Engineer: How does a small helical binder grip a surface where charged arginines lie beside nonpolar side chains? The site is on an actinomycete MarR family transcriptional regulator.

Target sequence: MDDVDAWVVADELMTVIAALRRTVRRSLRAELPTPDLRGAHVELLRVVEQQPGISVTAAALQLRMAANSVSTLVNQLARVGLLRRETDPADRRAIRLHLTDTAAHRLATWRRARTGLVGDALAELSAVDQQAVAGALRGLHALVDALEGGGADDRADGRAVQGSAARVRRPDRGRRG

Starting binder: GKSLAELQAEYLVVFIKYMEIENKVEDMEEDMGPEAEDDPEYQRLKKELKKLQKELDELSDQIDEAKAAEAQ

Backbone model:
Amino acid sequence: MDDVDAWVVADELMTVIAALRRTVRRSLRAELPTPDLRGAHVELLRVVEQQPGISVTAAALQLRMAANSVSTLVNQLARVGLLRRETDPADRRAIRLHLTDTAAHRLATWRRARTGLVGDALAELSAVDQQAVAGALRGLHALVDALEGGGADDRADGRAVQGSAARVRRPDRGRRG
Amino acid sequence: GKSLAELQAEYLVVFIKYMEIENKVEDMEEDMGPEAEDDPEYQRLKKELKKLQKELDELSDQIDEAKAAEAQ
């Protein structure tokens, strides 16, 4: 079938993802006593988990947030023992961020519980549906990469971006790294 | 006045409550969509979040003051 409507697929995809995320969150909340960290707080913790020692400025760029907004989140998370700040001796304006052991444990606990819940549910699906979900993962990763690499490109003809595959989004195209 | 340890413990309690209310607000937004804005309970929870944020800001200032006093 070669007439897939990308906009119809995108709408259904986002609807299903939202439903999946909501259902998983509700089930985990019933199983785990601590409130889920959500929104910008959890996103900042995940960025620091993946890039220990990241600066506030670099985290802000990655999160697409103003640096002062990230500083507010850092302060809150540090006060509750989830982040630790370290001043860079070579540049006192640079604050390097690290997870505390508490935060790392909390993130790992939720990740393990989430993986167990979804894994058990996947195992109960038909073999065809299990294969369909597994087979989609590569495409979903590629979609995420396209969305991240497709940030605003001031040299692109962005006004015709839907279906405008001829448009080159970034002049420097250096996103392969 | 309250000790640094008491302020830090209070901050944690308020922060946990803030996260719990925020979770309820997000659940309502997911369930009701844009019509959540007209729901009286949603409006009450949003007001509570503003109150808790202000409380966190005040505790943050008090913690900073207590740390400065202990450093002297």

Analyst: At the start, the binder's first helix runs from the target's Val80, across Leu37 and Pro35, to Arg22, Arg25 and Arg38. Its third helix meets the target's Arg79. All structures and binding outcomes here are computed predictions, not measurements.

Engineer: Take Q53N, in the third helix. The binder's Gln53 only grazes the target's Gln76.

Analyst: This change is predicted to be advantageous, and the candidate becomes the incumbent. Asn53 hydrogen-bonds to Gln76, perhaps because the shorter side chain positions its amide better.

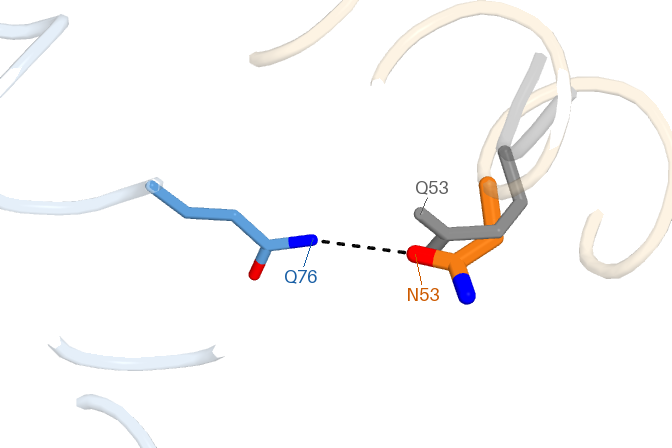
Q53N beside the target's Gln76, with the old side chain gray, the new one orange and target residues blue. These views use one predicted model apiece and draw its polar contacts as dashes; a bond that most other predictions lack is treated as absent in the text.

Engineer: What about I16N, K47A and S60G together? Ile16 rests on the target's Pro35, Lys47 has no lasting contact, and Ser60 hydrogen-bonds to the target's Asn75 and Arg79.

Analyst: The set is predicted to be advantageous and is carried forward. Asn16 stays on Pro35, Ala47 remains uninvolved, and Gly60 gives up the hydrogen bonds. Elsewhere, the binder's Glu30 pairs with the target's Arg21, and its Lys67 no longer sits near the like-charged Arg79. Better electrostatics may explain it, but no single change can take the credit.

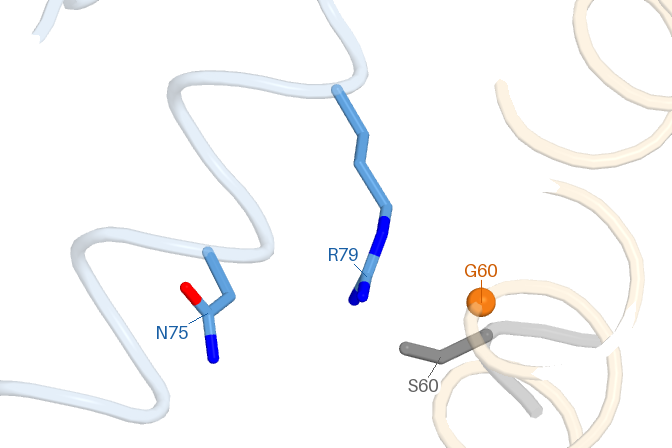
S60G with the target's Asn75 and Arg79.

Engineer: How do Y11H and M19Y fare in the first helix? Tyr11 lies against the target's Gln76, Arg79 and Val80, and Met19 against its Leu37 and His41.

Analyst: They are predicted to be severely damaging, so the incumbent stays. His11 hydrogen-bonds to the target's Arg79 backbone but leaves Gln76, while Tyr19 hydrogen-bonds to His41 and the Arg38 backbone. The binder's Leu12, Tyr18 and Asn23 lose packing, suggesting that the new bonds come at the expense of fit.

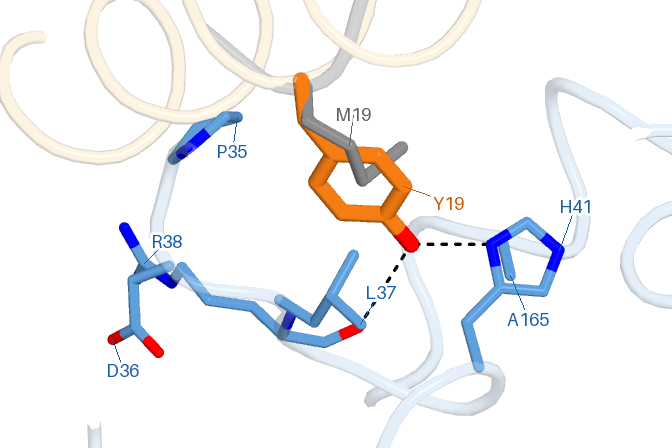
M19Y near the target's Pro35, Leu37, Arg38 and His41, with the old binder laid onto the new pose.

Engineer: Consider L12K, F15W and E26D. Leu12 touches the target's Val80, and Phe15 its Leu37, His41 and Val80. Glu26 forms a salt bridge with its Arg38 and a hydrogen bond to its Gly39 backbone.

Analyst: This candidate is predicted to be damaging and is dropped. Lys12 keeps Val80, Trp15 trades Leu37 for the target's Gln76 and Leu77, and Asp26 holds Arg38 but misses Gly39. The binder's Tyr18 and Met19 leave His41, and Asn53 loses its bond. The larger ring may displace its neighbors, though it isn't tested alone.

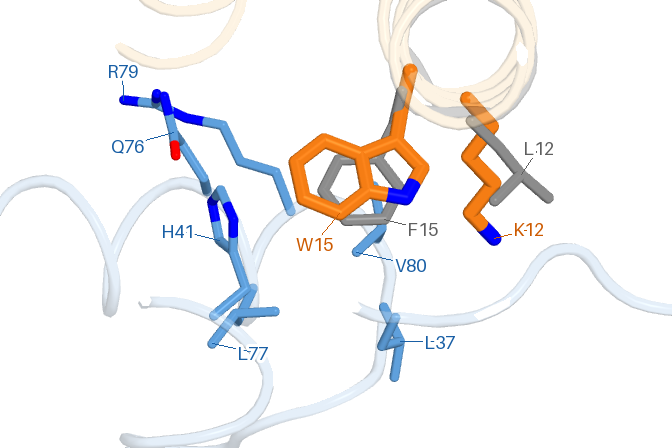
F15W and L12K among the target's Leu37, His41, Gln76, Leu77 and Val80.

Engineer: And D31M with D64W? Asp31 pairs with the target's Arg22, and Asp64 with its Arg79.

Analyst: The pair is predicted to be highly damaging and is set aside. Met31 merely lies against Arg22, and Trp64 finds no steady partner. Losing charge pairing at opposite ends of the interface is the likely cost.

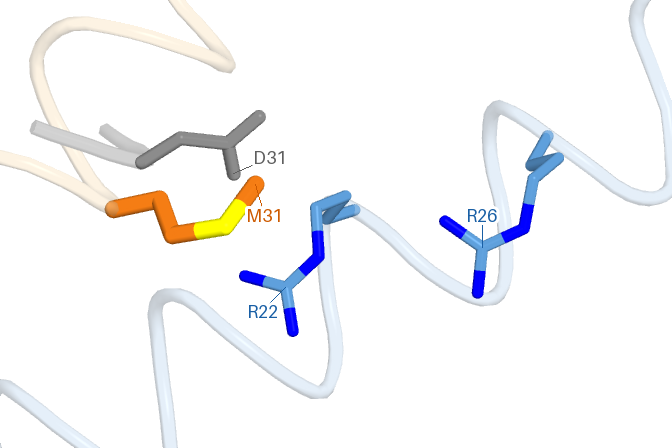
D31M beside the target's Arg22 and Arg26.

Engineer: What of M19I and K24D? Met19 sits on the target's Leu37 and His41, while Lys24 has no stable contact.

Analyst: Together they are predicted to be advantageous, giving a new incumbent with a shifted pose. Ile19 adds the target's Pro35 to its packing. Asp24 and the binder's Glu20 form salt bridges with the target's Arg25 and Arg29, and Asn16 hydrogen-bonds to its Arg106, although Asn53 loses its bond. Reversing a positive charge near arginines plausibly helps, as may the snugger packing.

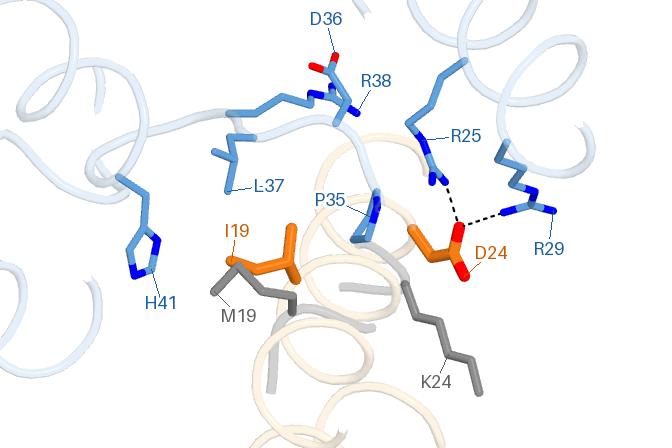
M19I and K24D with the target's Arg25, Arg29, Pro35, Leu37 and His41.

Engineer: Suppose D24P replaces that aspartate, which pairs with Arg25 and Arg29.

Analyst: Proline is predicted to be severely damaging, and Asp24 stays. Pro24 only brushes the target's Arg38, while Glu20 loses its salt bridges and Asn16 its hydrogen bond. Proline lacks both the charge and the backbone NH that a helix uses, so either could be responsible.

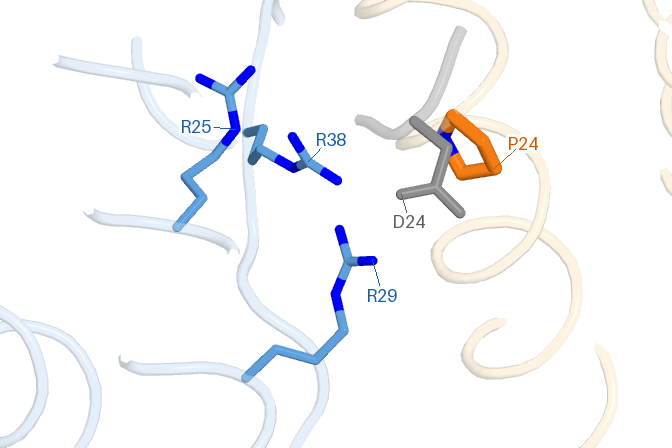
D24P with the target's Arg25, Arg29 and Arg38.

Engineer: Then Y11L and D24E? Tyr11 covers the target's Gln76, Arg79 and Val80, and Asp24 engages its Arg25 and Arg29.

Analyst: These are predicted to be damaging, and neither is kept. Leu11 loses Gln76, and the binder's Leu12 leaves Val80. Glu24 remains acidic but forms no salt bridge, just skimming the target's Arg26. Side-chain length may matter as well as charge, though the smaller residue at 11 could share the blame.

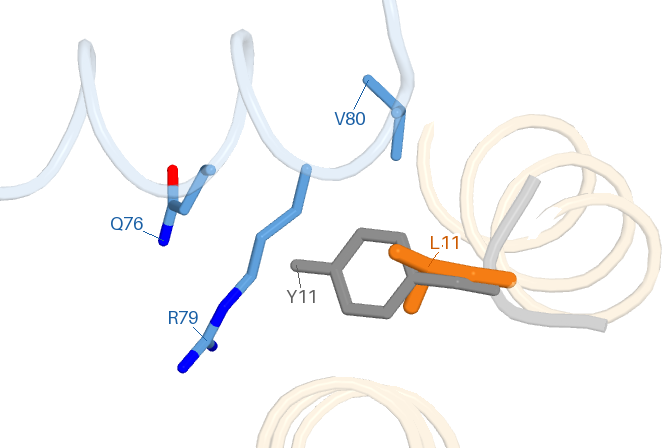
Y11L against the target's Gln76, Arg79 and Val80.

Engineer: What happens with D24K, D27I and E30R? Asp24 pairs with the target's Arg25 and Arg29, Asp27 with its Arg25 and Arg38, and Glu30 with its Arg21.

Analyst: The combination is predicted to be severely damaging and is discarded. No reliable binding pose emerges, so new contacts can't be described. Removing acids and adding positive charges opposite arginines probably turns attraction into repulsion.

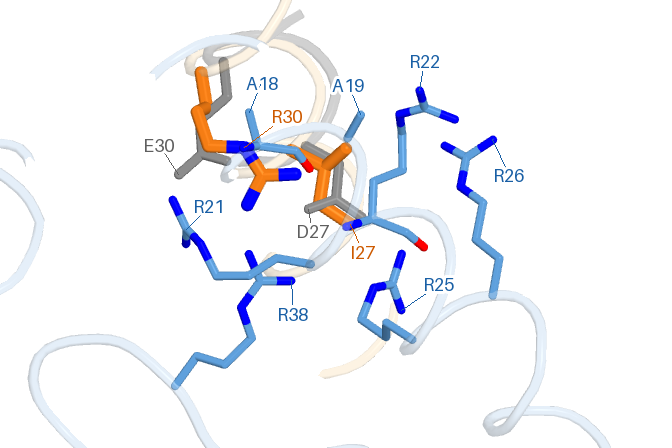
D27I and E30R near the target's Arg21, Arg22, Arg25 and Arg38, with the variant laid onto the earlier design's pose.

Engineer: Take N23Q and D27E. Asn23 lies against the target's Arg25 and Arg38 and hydrogen-bonds to its Asp36 backbone. Asp27 pairs with those same arginines.

Analyst: Lengthening both is predicted to be strongly damaging, so the incumbent holds. Gln23 keeps its contacts and adds a hydrogen bond to Arg25, while Glu27 swaps Arg38 for the target's Arg26. The binder's Ile19 leaves Leu37, Glu20 leaves Pro35, and Asp31 loses packing on Arg22. The extra length may prop the helix away.

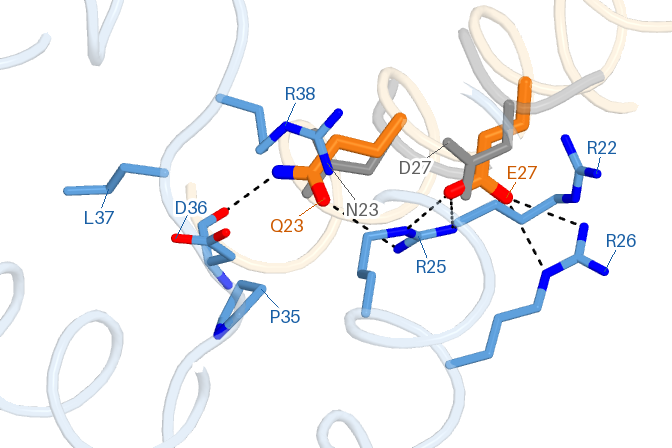
N23Q and D27E with the target's Arg25, Arg26, Asp36 and Arg38.

Engineer: What about E26A alone? Glu26 forms a salt bridge with the target's Arg38.

Analyst: It is predicted to be damaging, and Glu26 is retained. Ala26 hardly reaches Arg38, and the binder's Asp27 slips off Arg22. With nothing else changed, this suggests the salt bridge contributes.

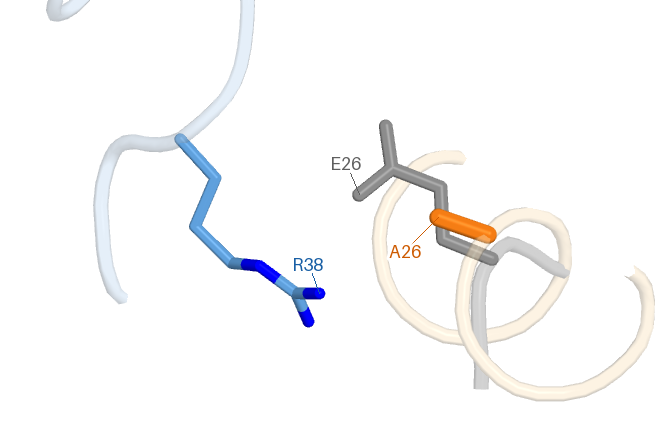
E26A beside the target's Arg38.

Engineer: And D27N alone? Asp27 rests on the target's Arg22 and pairs with its Arg25 and Arg38.

Analyst: The amide is predicted to be tolerated, about level with the incumbent, which stays. Asn27 hydrogen-bonds to Arg25 and Arg38. The binder's Glu20 and Asp24 lose their salt bridges to Arg25, but Asp31 gains one. A similarly sized polar group seems able to stand in for the charge.

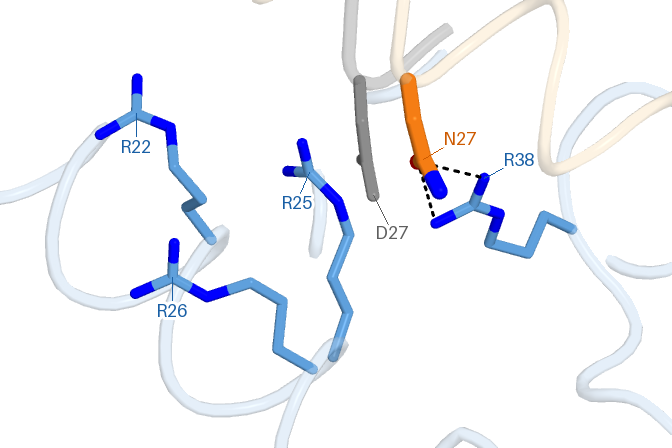
D27N among the target's Arg22, Arg25, Arg26 and Arg38.

Engineer: How about Y18M with E30A? Tyr18 now has no steady contact, while Glu30 touches the target's Ala18 and pairs with its Arg21.

Analyst: This candidate is predicted to be advantageous and takes over as incumbent. Met18 settles on the target's His41, and the binder's Phe15 gains Gln76. Ala30 loses the salt bridge, but Glu26 now pairs with Arg21. Improved packing may outweigh a replaceable charge, though the changes aren't separated.

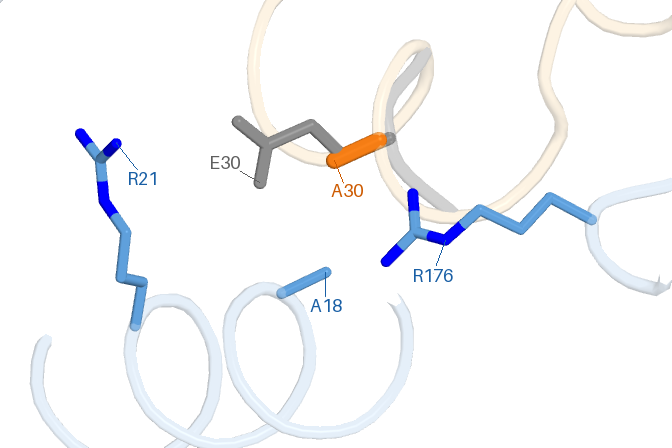
E30A near the target's Ala18 and Arg21.

Engineer: Consider I63D and D64Y in the third helix. Ile63 scarcely meets the target's Arg79, and Asp64 forms a salt bridge with it.

Analyst: They are predicted to be damaging and aren't adopted. Asp63 takes over the salt bridge, while Tyr64 has no lasting contact. The contacts alone don't explain the decline, though an acid may be better placed at 64.

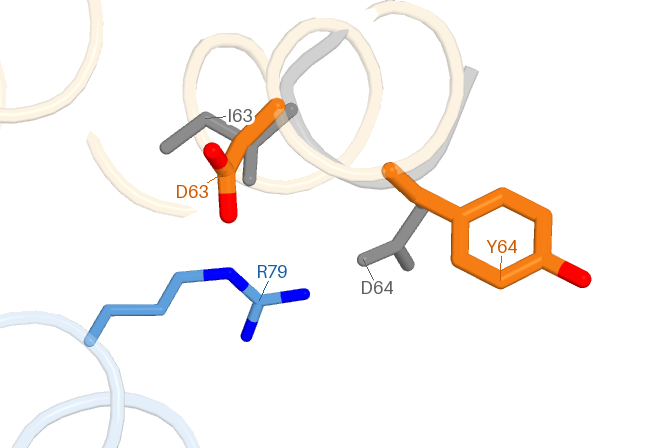
I63D and D64Y beside the target's Arg79.

Engineer: What of I19K and G60W? Ile19 sits among the target's Pro35, Leu37 and His41, and Gly60 just grazes its Arg79.

Analyst: The pair is predicted to be heavily damaging, leaving the incumbent in place. Lys19 hydrogen-bonds to His41 but puts a charge beside Pro35 and Leu37. Trp60 spreads over the target's Asn75, Gln76 and Arg79, and the binder's Lys67 again approaches Arg79. Partly burying a charge, or that repulsion, may outweigh the added contact.

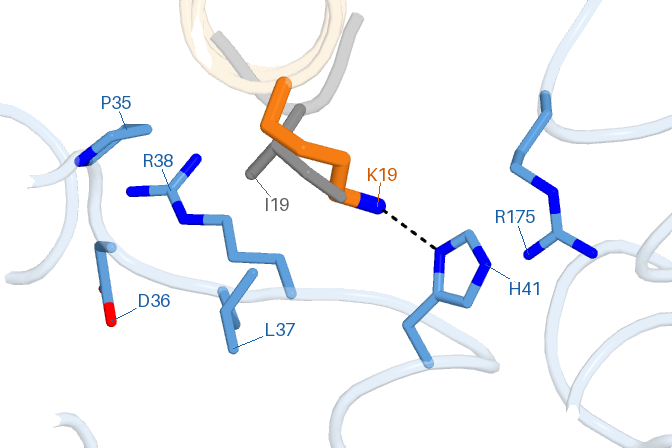
I19K with the target's Pro35, Leu37 and His41.

Engineer: Which design comes out best overall?

Analyst: The incumbent carrying I16N, Y18M, M19I, K24D, E30A, K47A, Q53N and S60G. Its predicted binding is far better than the start's, and its modelled interface is confident.

Final binder: GKSLAELQAEYLVVFNKMIEIENDVEDMEADMGPEAEDDPEYQRLKAELKKLNKELDELGDQIDEAKAAEAQ

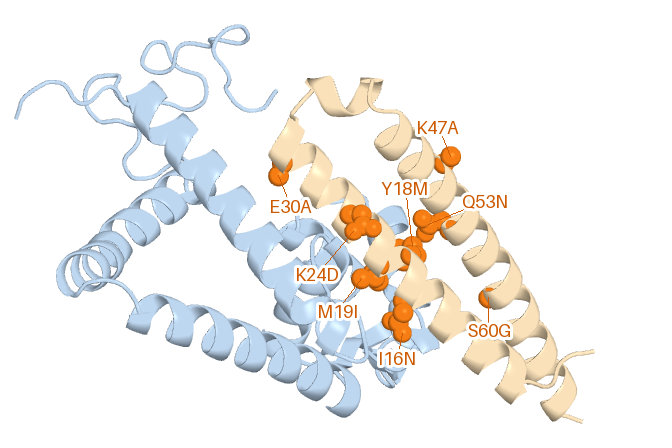
The final complex, with the target pale blue, the binder pale orange and side chains that differ from the start as orange spheres.

Engineer: So what does this target want from a binder?

Analyst: The predictions favor close packing from the binder's Tyr11, Leu12, Phe15, Met18 and Ile19 over the target's Pro35, Leu37, His41 and Val80. They favor acids at binder positions 20, 24, 26, 31 and 64, facing the target's arginines. Short polar side chains suit 23 and 27, where either Asp27 or Asn27 serves, and Asn16 and Asn53 supply hydrogen bonds to the target's Arg106 and Gln76.

They disfavor proline at 24 and removing the acid at 26. With less certainty, because these changes come in groups, they also disfavor positive charge facing the arginines, a bulky or charged residue at 19, longer side chains at 23, 24 and 27, and aromatic rings in place of Asp64.